Client: What is the target?

Consultant: A (2Fe-2S)-binding protein from Pseudomonadota, possibly just one domain of it. The site spans the loop carrying its Cys40 and Met45 and the helix running from its Gln66 to Cys74... 

Client: These are the sequences I have.

Target: MPIVHMTVPSGKRIELEVKTGTPIMRAAVDAGTEGIIGECGGAAMCGTCHVLVDEAWLDRLPLMSQNEDDMLECTAVPRQANSRLSCQLRMTEELEGLELTLPERQR

Starting minibinder: PYYTEYERRRKMRKVLKKIFKRNYDKYKDEFIREFPDIALSEDIDEKFESMSDEEFDDFERRFHKLMREIMEREQ

The predicted pose of the binder on its target:
């Protein structure tokens, strides 16, 4: 089962098991991950699944839709160059070991 | 701290107006059914700008639900 490495707002590092094809946000919510609210429902319309992607992984992510791009302007922690919405990142075998940091808050 | 609800709502109003207008031609029937006062307006910008905070919060919730349903259907 592919693993995502997440640094949560407390600074703790966790390993999140994410089945291939599952949005990373869904797996994080189901696991009770600290620091993610997960009210998006997969449409990228809420901004509460904001993650910061490690620099080494940026070029390996799927292209951002226009809706995701627009919604990143409404995140509680201001958008950075490595910001994504985790509901828009579906797990693949190529993303095994993906490194993410949760921002300080989602609201 | 929680950034002020005023600032969050102000930003979200701009973004959701943009998304609404960008997707209007593709989902015209759904938008007219759910939001006739906005979708059939001659001035959509005015409609978004004139919403009270309460009206916008209702729009935000309903628009989020509508777009989620549309995206699931097209899956």
């Amino acid at each position: 089962m592919p693993i995502v490495h997440m640094t949560v707002p407390s600074g703790k590092r966790i390993e999140l098991e994410v089945k291939t094809g599952t949005p990373i946000m869904r797996a994080a919510v189901d696991a009770g991950t600290e620091g993610i609210i997960g009210e998006c429902g997969g449409a990228a319309m809420c901004g509460t699944c904001h993650v910061l992607v490690d620099e080494a992984w940026l070029d390996r992510l799927p292209l951002m839709s226009q809706n995701e791009d627009d919604m990143l302007e409404c995140t509680a922690v201001p958008r950075q160059a490595n910001s994504r919405l985790s509901c828009q990142l579906r797990m693949t075998e190529e993303l095994e070991g993906l490194e993410l940091t949760l921002p300080e808050r989602q609201r | 701290p929680y950034y002020t609800e005023y600032e969050r709502r102000r930003k979200m109003r701009k973004v959701l107006k943009k998304i609404f207008k960008r997707n209007y031609d593709k989902y015209k029937d759904e938008f007219i059914r759910e939001f006739p006062d906005i979708a059939l307006s001659e001035d959509i910008d005015e409609k978004f700008e004139s919403m009270s905070d309460e009206e916008f919060d209702d729009f935000e919730r309903r628009f989020h639900k509508l777009m989620r349903e549309i995206m699931e259907r097209e899956q």

How do they meet?

Consultant: The binder's first helix lies along the target's helix, with binder Lys18 and Arg22 forming salt bridges to target Asp70. Its fourth helix rests against the target's loop. Every structure and effect here is computed and judged at the interface, not measured.

Client: What happens with binder Pro1 to Lys and Asn23 to Tyr?

Consultant: Predicted affinity is essentially unchanged, so the starting design stays. Tyr23 hydrogen-bonds to target Asn67, which Asn23 only grazed, and Lys1 brushes target Pro78. The binder shifts, bringing its Tyr2 and Tyr3 against the target, without net benefit.

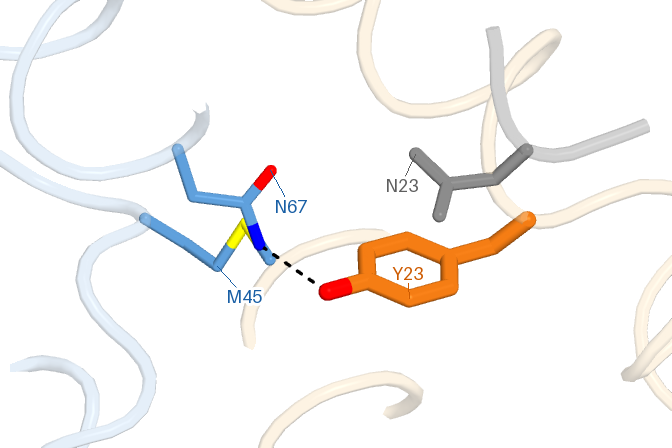
Asn23 to Tyr near target Met45 and Asn67, with the old side chain gray, the new one orange and target residues blue. Only one of the repeated predictions is pictured each time, with dashes for its possible hydrogen bonds; some don't hold up in repeat predictions, and the text doesn't count them.

Client: And Ile19 to Gln with Glu46 to Lys?

Consultant: Predicted affinity rises sharply, making this the best design so far. Ile19 lay against target Met45 and Asp70. Gln19 keeps the Met45 contact and hydrogen-bonds to the backbone of target Ala44 and Asn67. The pose shifts, and binder Leu16 reaches Met45 too. Position 46 stays off the interface, so the amide is the more obvious explanation, but the substitutions aren't separated.

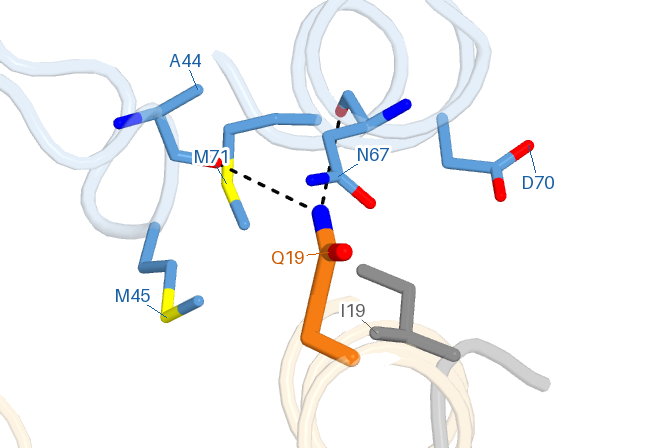
Ile19 to Gln beside target Ala44, Met45 and Asn67.

Client: Next, the binder's Met71 to Gly?

Consultant: That mutant underperforms badly in silico. The methionine, in the fourth helix, covered target Gly41, Gly42 and Ala43, and glycine loses that contact. Such small residues probably leave room for a long side chain, and glycine may also loosen the helix.

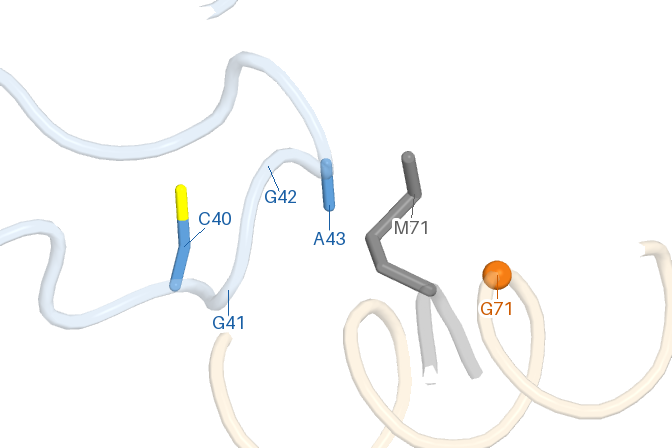
Binder Met71 to Gly by target Gly41, Gly42 and Ala43.

Client: What about Leu16 to Asn?

Consultant: Predicted affinity falls steeply. Leu16 sat against target Met45, a natural hydrophobic partner. The mutant has no reliably predicted placement, so its contacts can't be read.

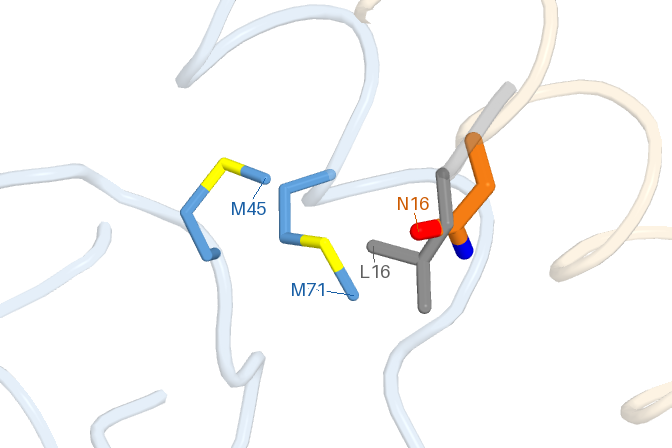
Leu16 to Asn near target Met45 and Met71.

Client: And Arg22 to Gln?

Consultant: Predicted affinity increases, and this becomes the best design so far. Gln22 keeps the hydrogen bond to target Asn67 but gives up the Gln66 contact and the Asp70 salt bridge. Binder Arg8 gains contact with target Cys74, while others lapse. The contacts don't clearly explain the gain.

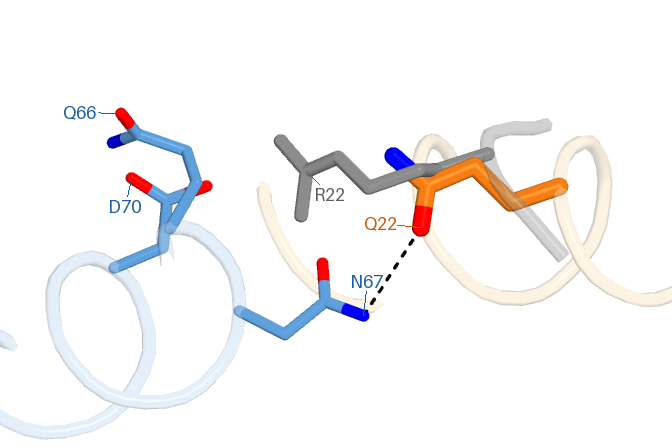
Arg22 to Gln beside target Gln66, Asn67 and Asp70.

Client: How about binder Lys11 to Asn, Leu16 to Phe and Met71 to Tyr?

Consultant: Together they are predicted to diminish binding greatly. Asn11 trades a salt bridge with target Glu73 for a backbone hydrogen bond. Phe16 touches target Met45 and Met71. Tyr71 leaves target Gly41 and Ala43 for Gly42 and a hydrogen bond to Arg90. The rings may fit poorly, but no single substitution can be blamed.

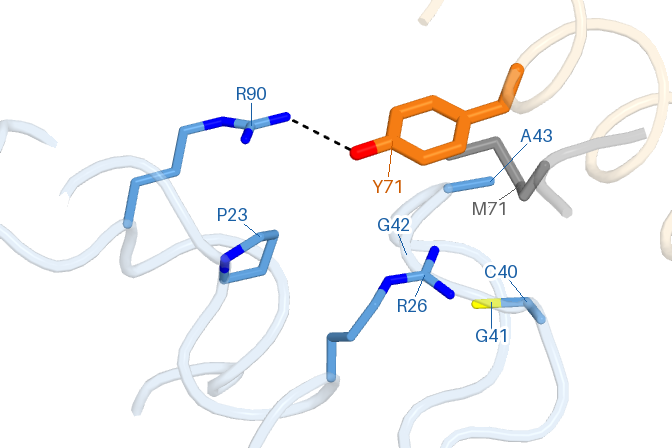
Binder Met71 to Tyr near target Gly41, Gly42, Ala43 and Arg90.

Client: What does Val15 to Trp do?

Consultant: Predicted affinity decreases sharply. Val15 nestled against target Asp70, Met71 and Cys74. Tryptophan also reaches target Asn67, but the hydrogen bonds from binder Gln19 to target Ala44 and from binder Gln22 to Asn67 vanish. Its bulk probably displaces its neighbors.

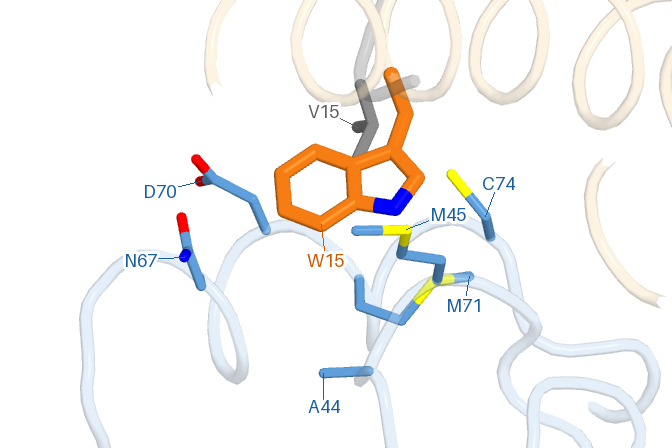
Val15 to Trp against target Asn67, Asp70, Met71 and Cys74.

Client: Suppose we take Gln22 to Arg, Asn23 to Glu and Ile38 to Val?

Consultant: This mutant outperforms in silico and is now the best design so far. Arg22 regains target Gln66 and the Asp70 salt bridge. Glu23 lies against target Met45, which Asn23 only skimmed, and hydrogen-bonds to target Asn67. Val38 is off the interface. Since glutamine at 22 was favored earlier, Glu23 may be the useful part, though it isn't isolated.

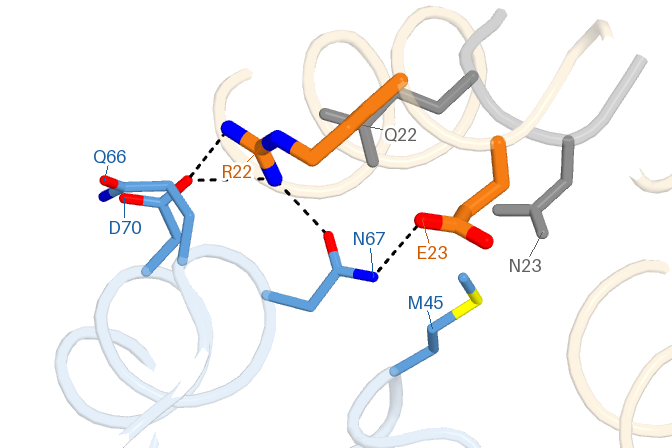
Gln22 to Arg and Asn23 to Glu by target Met45, Gln66, Asn67 and Asp70.

Client: Then Leu16 to Lys with Phe63 to Asn?

Consultant: Predicted affinity drops a long way. Both original side chains touched target Met45. Lys16 still does, adding a hydrogen bond to its backbone and contact with target Met71, but Asn63 scarcely reaches it. A charged, thinner covering likely suits that methionine poorly.

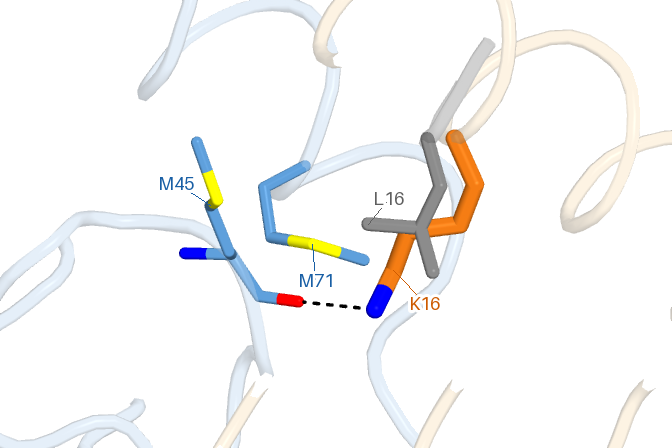
Leu16 to Lys beside target Met45 and Met71.

Client: And Glu23 to Val with Arg68 to Asn?

Consultant: The pair underperforms by a wide margin in silico. Val23 keeps target Met45 but cannot hydrogen-bond to target Asn67. Asn68 preserves the hydrogen bonds to the backbone of target Glu39 and Cys40, yet loses arginine's salt bridge with Glu39. Either loss could matter.

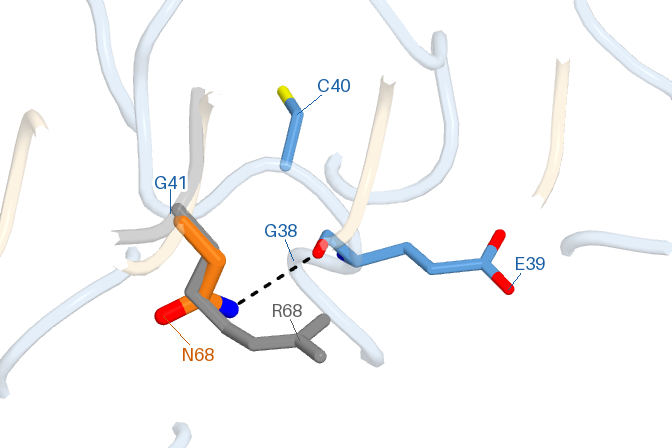
Arg68 to Asn by target Glu39, Cys40 and Gly41.

Client: What of binder Tyr2 to Trp, Val15 to Phe and Met67 to Tyr?

Consultant: Predicted affinity falls heavily. Trp2 loses tyrosine's contacts with target Val77 and Pro78 and its hydrogen bond to Glu104. Tyr67 still meets target Ala43 and Met45. Phe15 extends to Met45, while binder Leu16 loses it and binder Gln19 loses its backbone partners. That echoes Trp15 and suggests crowding.

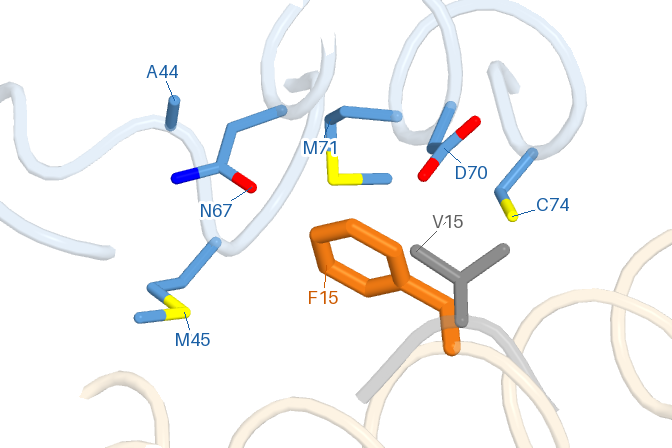
Val15 to Phe among target Met45, Asp70, Met71 and Cys74.

Client: And Arg68 to Asn alone?

Consultant: It is predicted to diminish binding severely. Here Asn68 only grazes target Cys40 and Ala43, without arginine's salt bridge or hydrogen bonds, and binder Lys18 lets go of target Asp70. Both Asn68 mutants lack the bridge to target Glu39, which points to arginine's charge and reach.

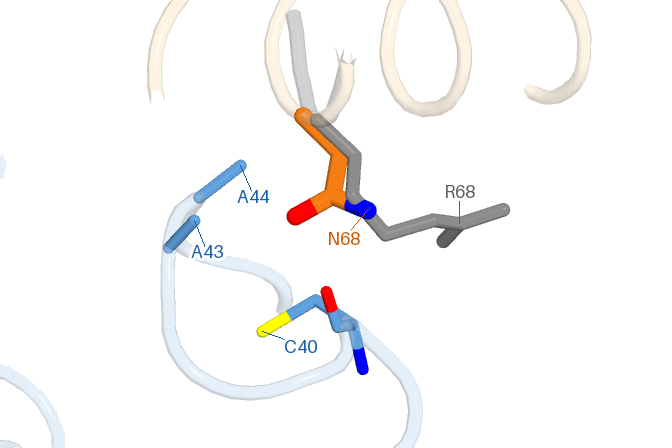
Arg68 to Asn near target Cys40, Ala43 and Ala44, with the old binder overlaid on the new pose.

Client: Next, Tyr2 to Leu, Leu16 to Asn and Glu72 to Ala?

Consultant: Predicted affinity decreases greatly. None of the new residues holds a contact. Position 2 loses target Val77, Pro78 and Glu104, position 16 loses target Met45, and position 72 loses a faint touch on target Arg26. Asn16 was damaging alone earlier, so it could account for this.

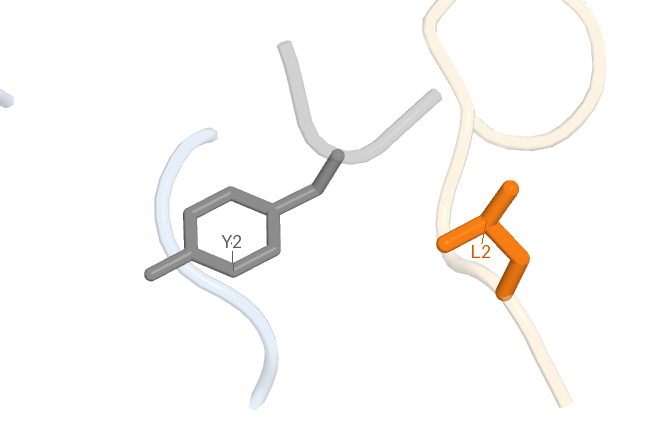
Tyr2 to Leu, with the old binder overlaid on the new pose and no target residue near enough to draw.

Client: How do Gln19 to Ile, Glu23 to Asp and Asp57 to Glu fare?

Consultant: The mutant strongly underperforms in silico. Ile19 touches target Met45 and Asn67 but forfeits glutamine's hydrogen bonds. The shorter Asp23 still bonds to Asn67 but no longer reaches Met45. Glu57 is off the interface. Binder Arg68 also loses its hydrogen bonds to the target's backbone, so the cause is uncertain.

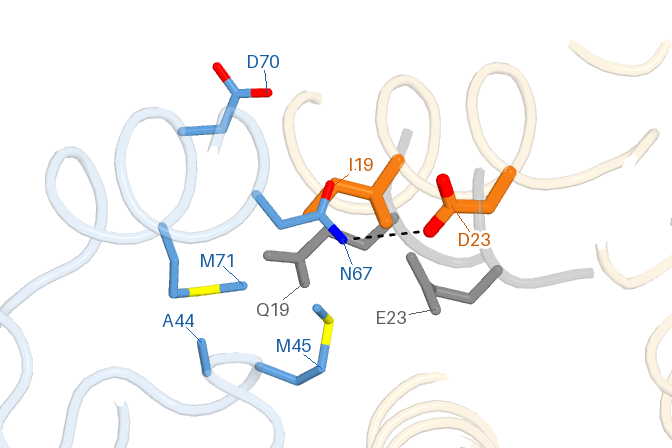
Gln19 to Ile and Glu23 to Asp near target Ala44, Met45 and Asn67.

Client: And Val15 to Ala, Leu16 to His and His64 to Glu?

Consultant: Predicted affinity plunges. Ala15 keeps target Asp70 but loses target Met71 and Cys74. His16 stays on target Met45 and bonds to its backbone. His64 bonded to that backbone and touched target Glu39, Cys40 and Cys46, whereas Glu64 touches only Met45. Repulsion from Glu39 may add to the lost packing.

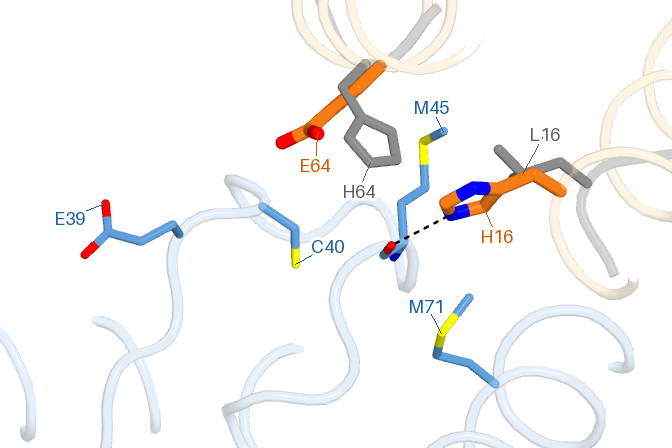
His64 to Glu and Leu16 to His near target Glu39, Cys40, Met45 and Met71, with the old binder overlaid on the new pose.

Client: What about binder Arg68 to Tyr and Met71 to His?

Consultant: They are predicted to diminish binding substantially. Tyr68 still lies against target Cys40 and Gly41 but loses the Glu39 salt bridge and the backbone hydrogen bonds. His71 bonds to the backbone of target Gly41 but leaves Ala43. Both positions have suffered from replacement before, so either may contribute.

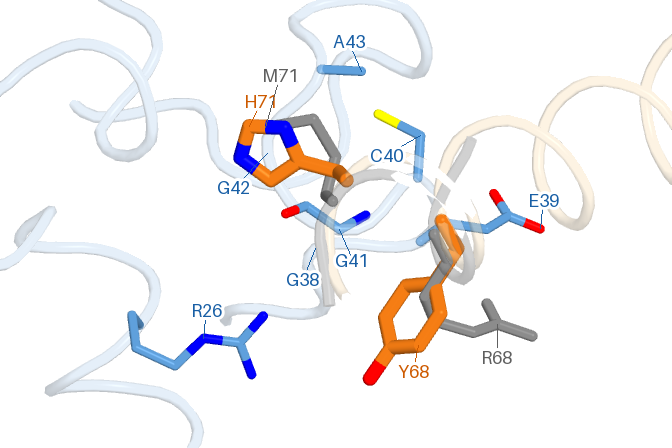
Binder Arg68 to Tyr and Met71 to His along target Glu39 to Ala43.

Client: And Gln19 to Ile, Arg33 to Glu and Asp43 to Asn?

Consultant: Predicted affinity holds about level, and the best design so far stays. Positions 33 and 43 don't touch the target. Ile19 again keeps target Met45 and Asn67 without the hydrogen bonds, and binder Lys18 loses its salt bridge. So Gln19 looks dispensable here, which casts doubt on its part in the earlier gain and points toward Asp23 in the previous Ile19 mutant.

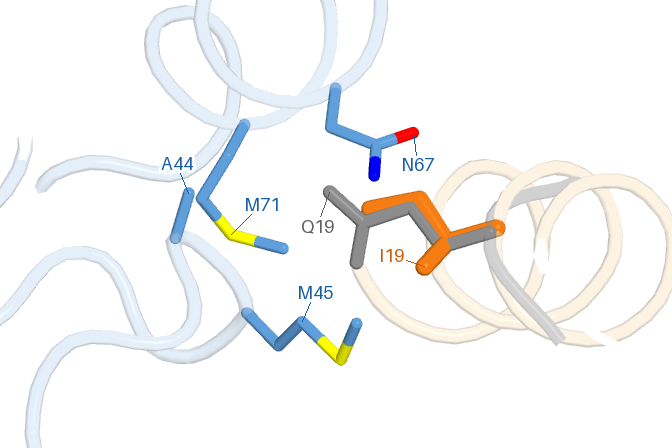
Gln19 to Ile beside target Ala44, Met45 and Asn67.

Client: Which design is best overall?

Consultant: The one carrying Ile19 to Gln, Asn23 to Glu, Ile38 to Val and Glu46 to Lys, with Arg22 restored. It far outperforms the start in silico, and its interface is confidently predicted.

Its sequence is: PYYTEYERRRKMRKVLKKQFKREYDKYKDEFIREFPDVALSEDIDKKFESMSDEEFDDFERRFHKLMREIMEREQ

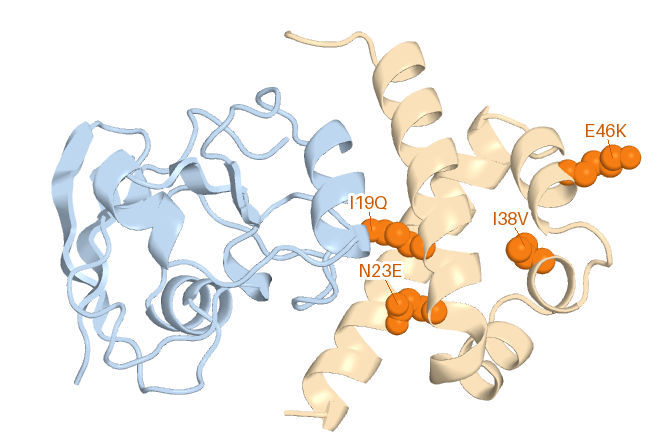
The whole final complex, target pale blue and binder pale orange, with side chains that differ from the start as orange spheres.

Client: So what does this target want from a binder?

Consultant: The predictions favor hydrophobic cover for target Met45, from binder Leu16, Phe63 and Met67, and a compact valine at binder position 15 against target Asp70, Met71 and Cys74. Along the target's loop, they favor a long, positive Arg68 for Glu39 and a flexible methionine at binder position 71 over the glycines. Single substitutions support the choices at 15, 16, 68 and 71 most directly.

With less certainty, they favor binder His64 by the loop, Tyr2 by target Pro78 and Glu104, and Glu23 spanning target Met45 and Asn67. Binder position 19 can take glutamine or isoleucine, and 22 arginine or glutamine, depending on the neighbors.

They disfavor aromatic bulk at binder position 15, polar residues at 16, losing the charge at 68, and glycine at 71, with rings there also suspect. An added hydrogen bond often fails to raise predicted affinity when the surrounding fit suffers.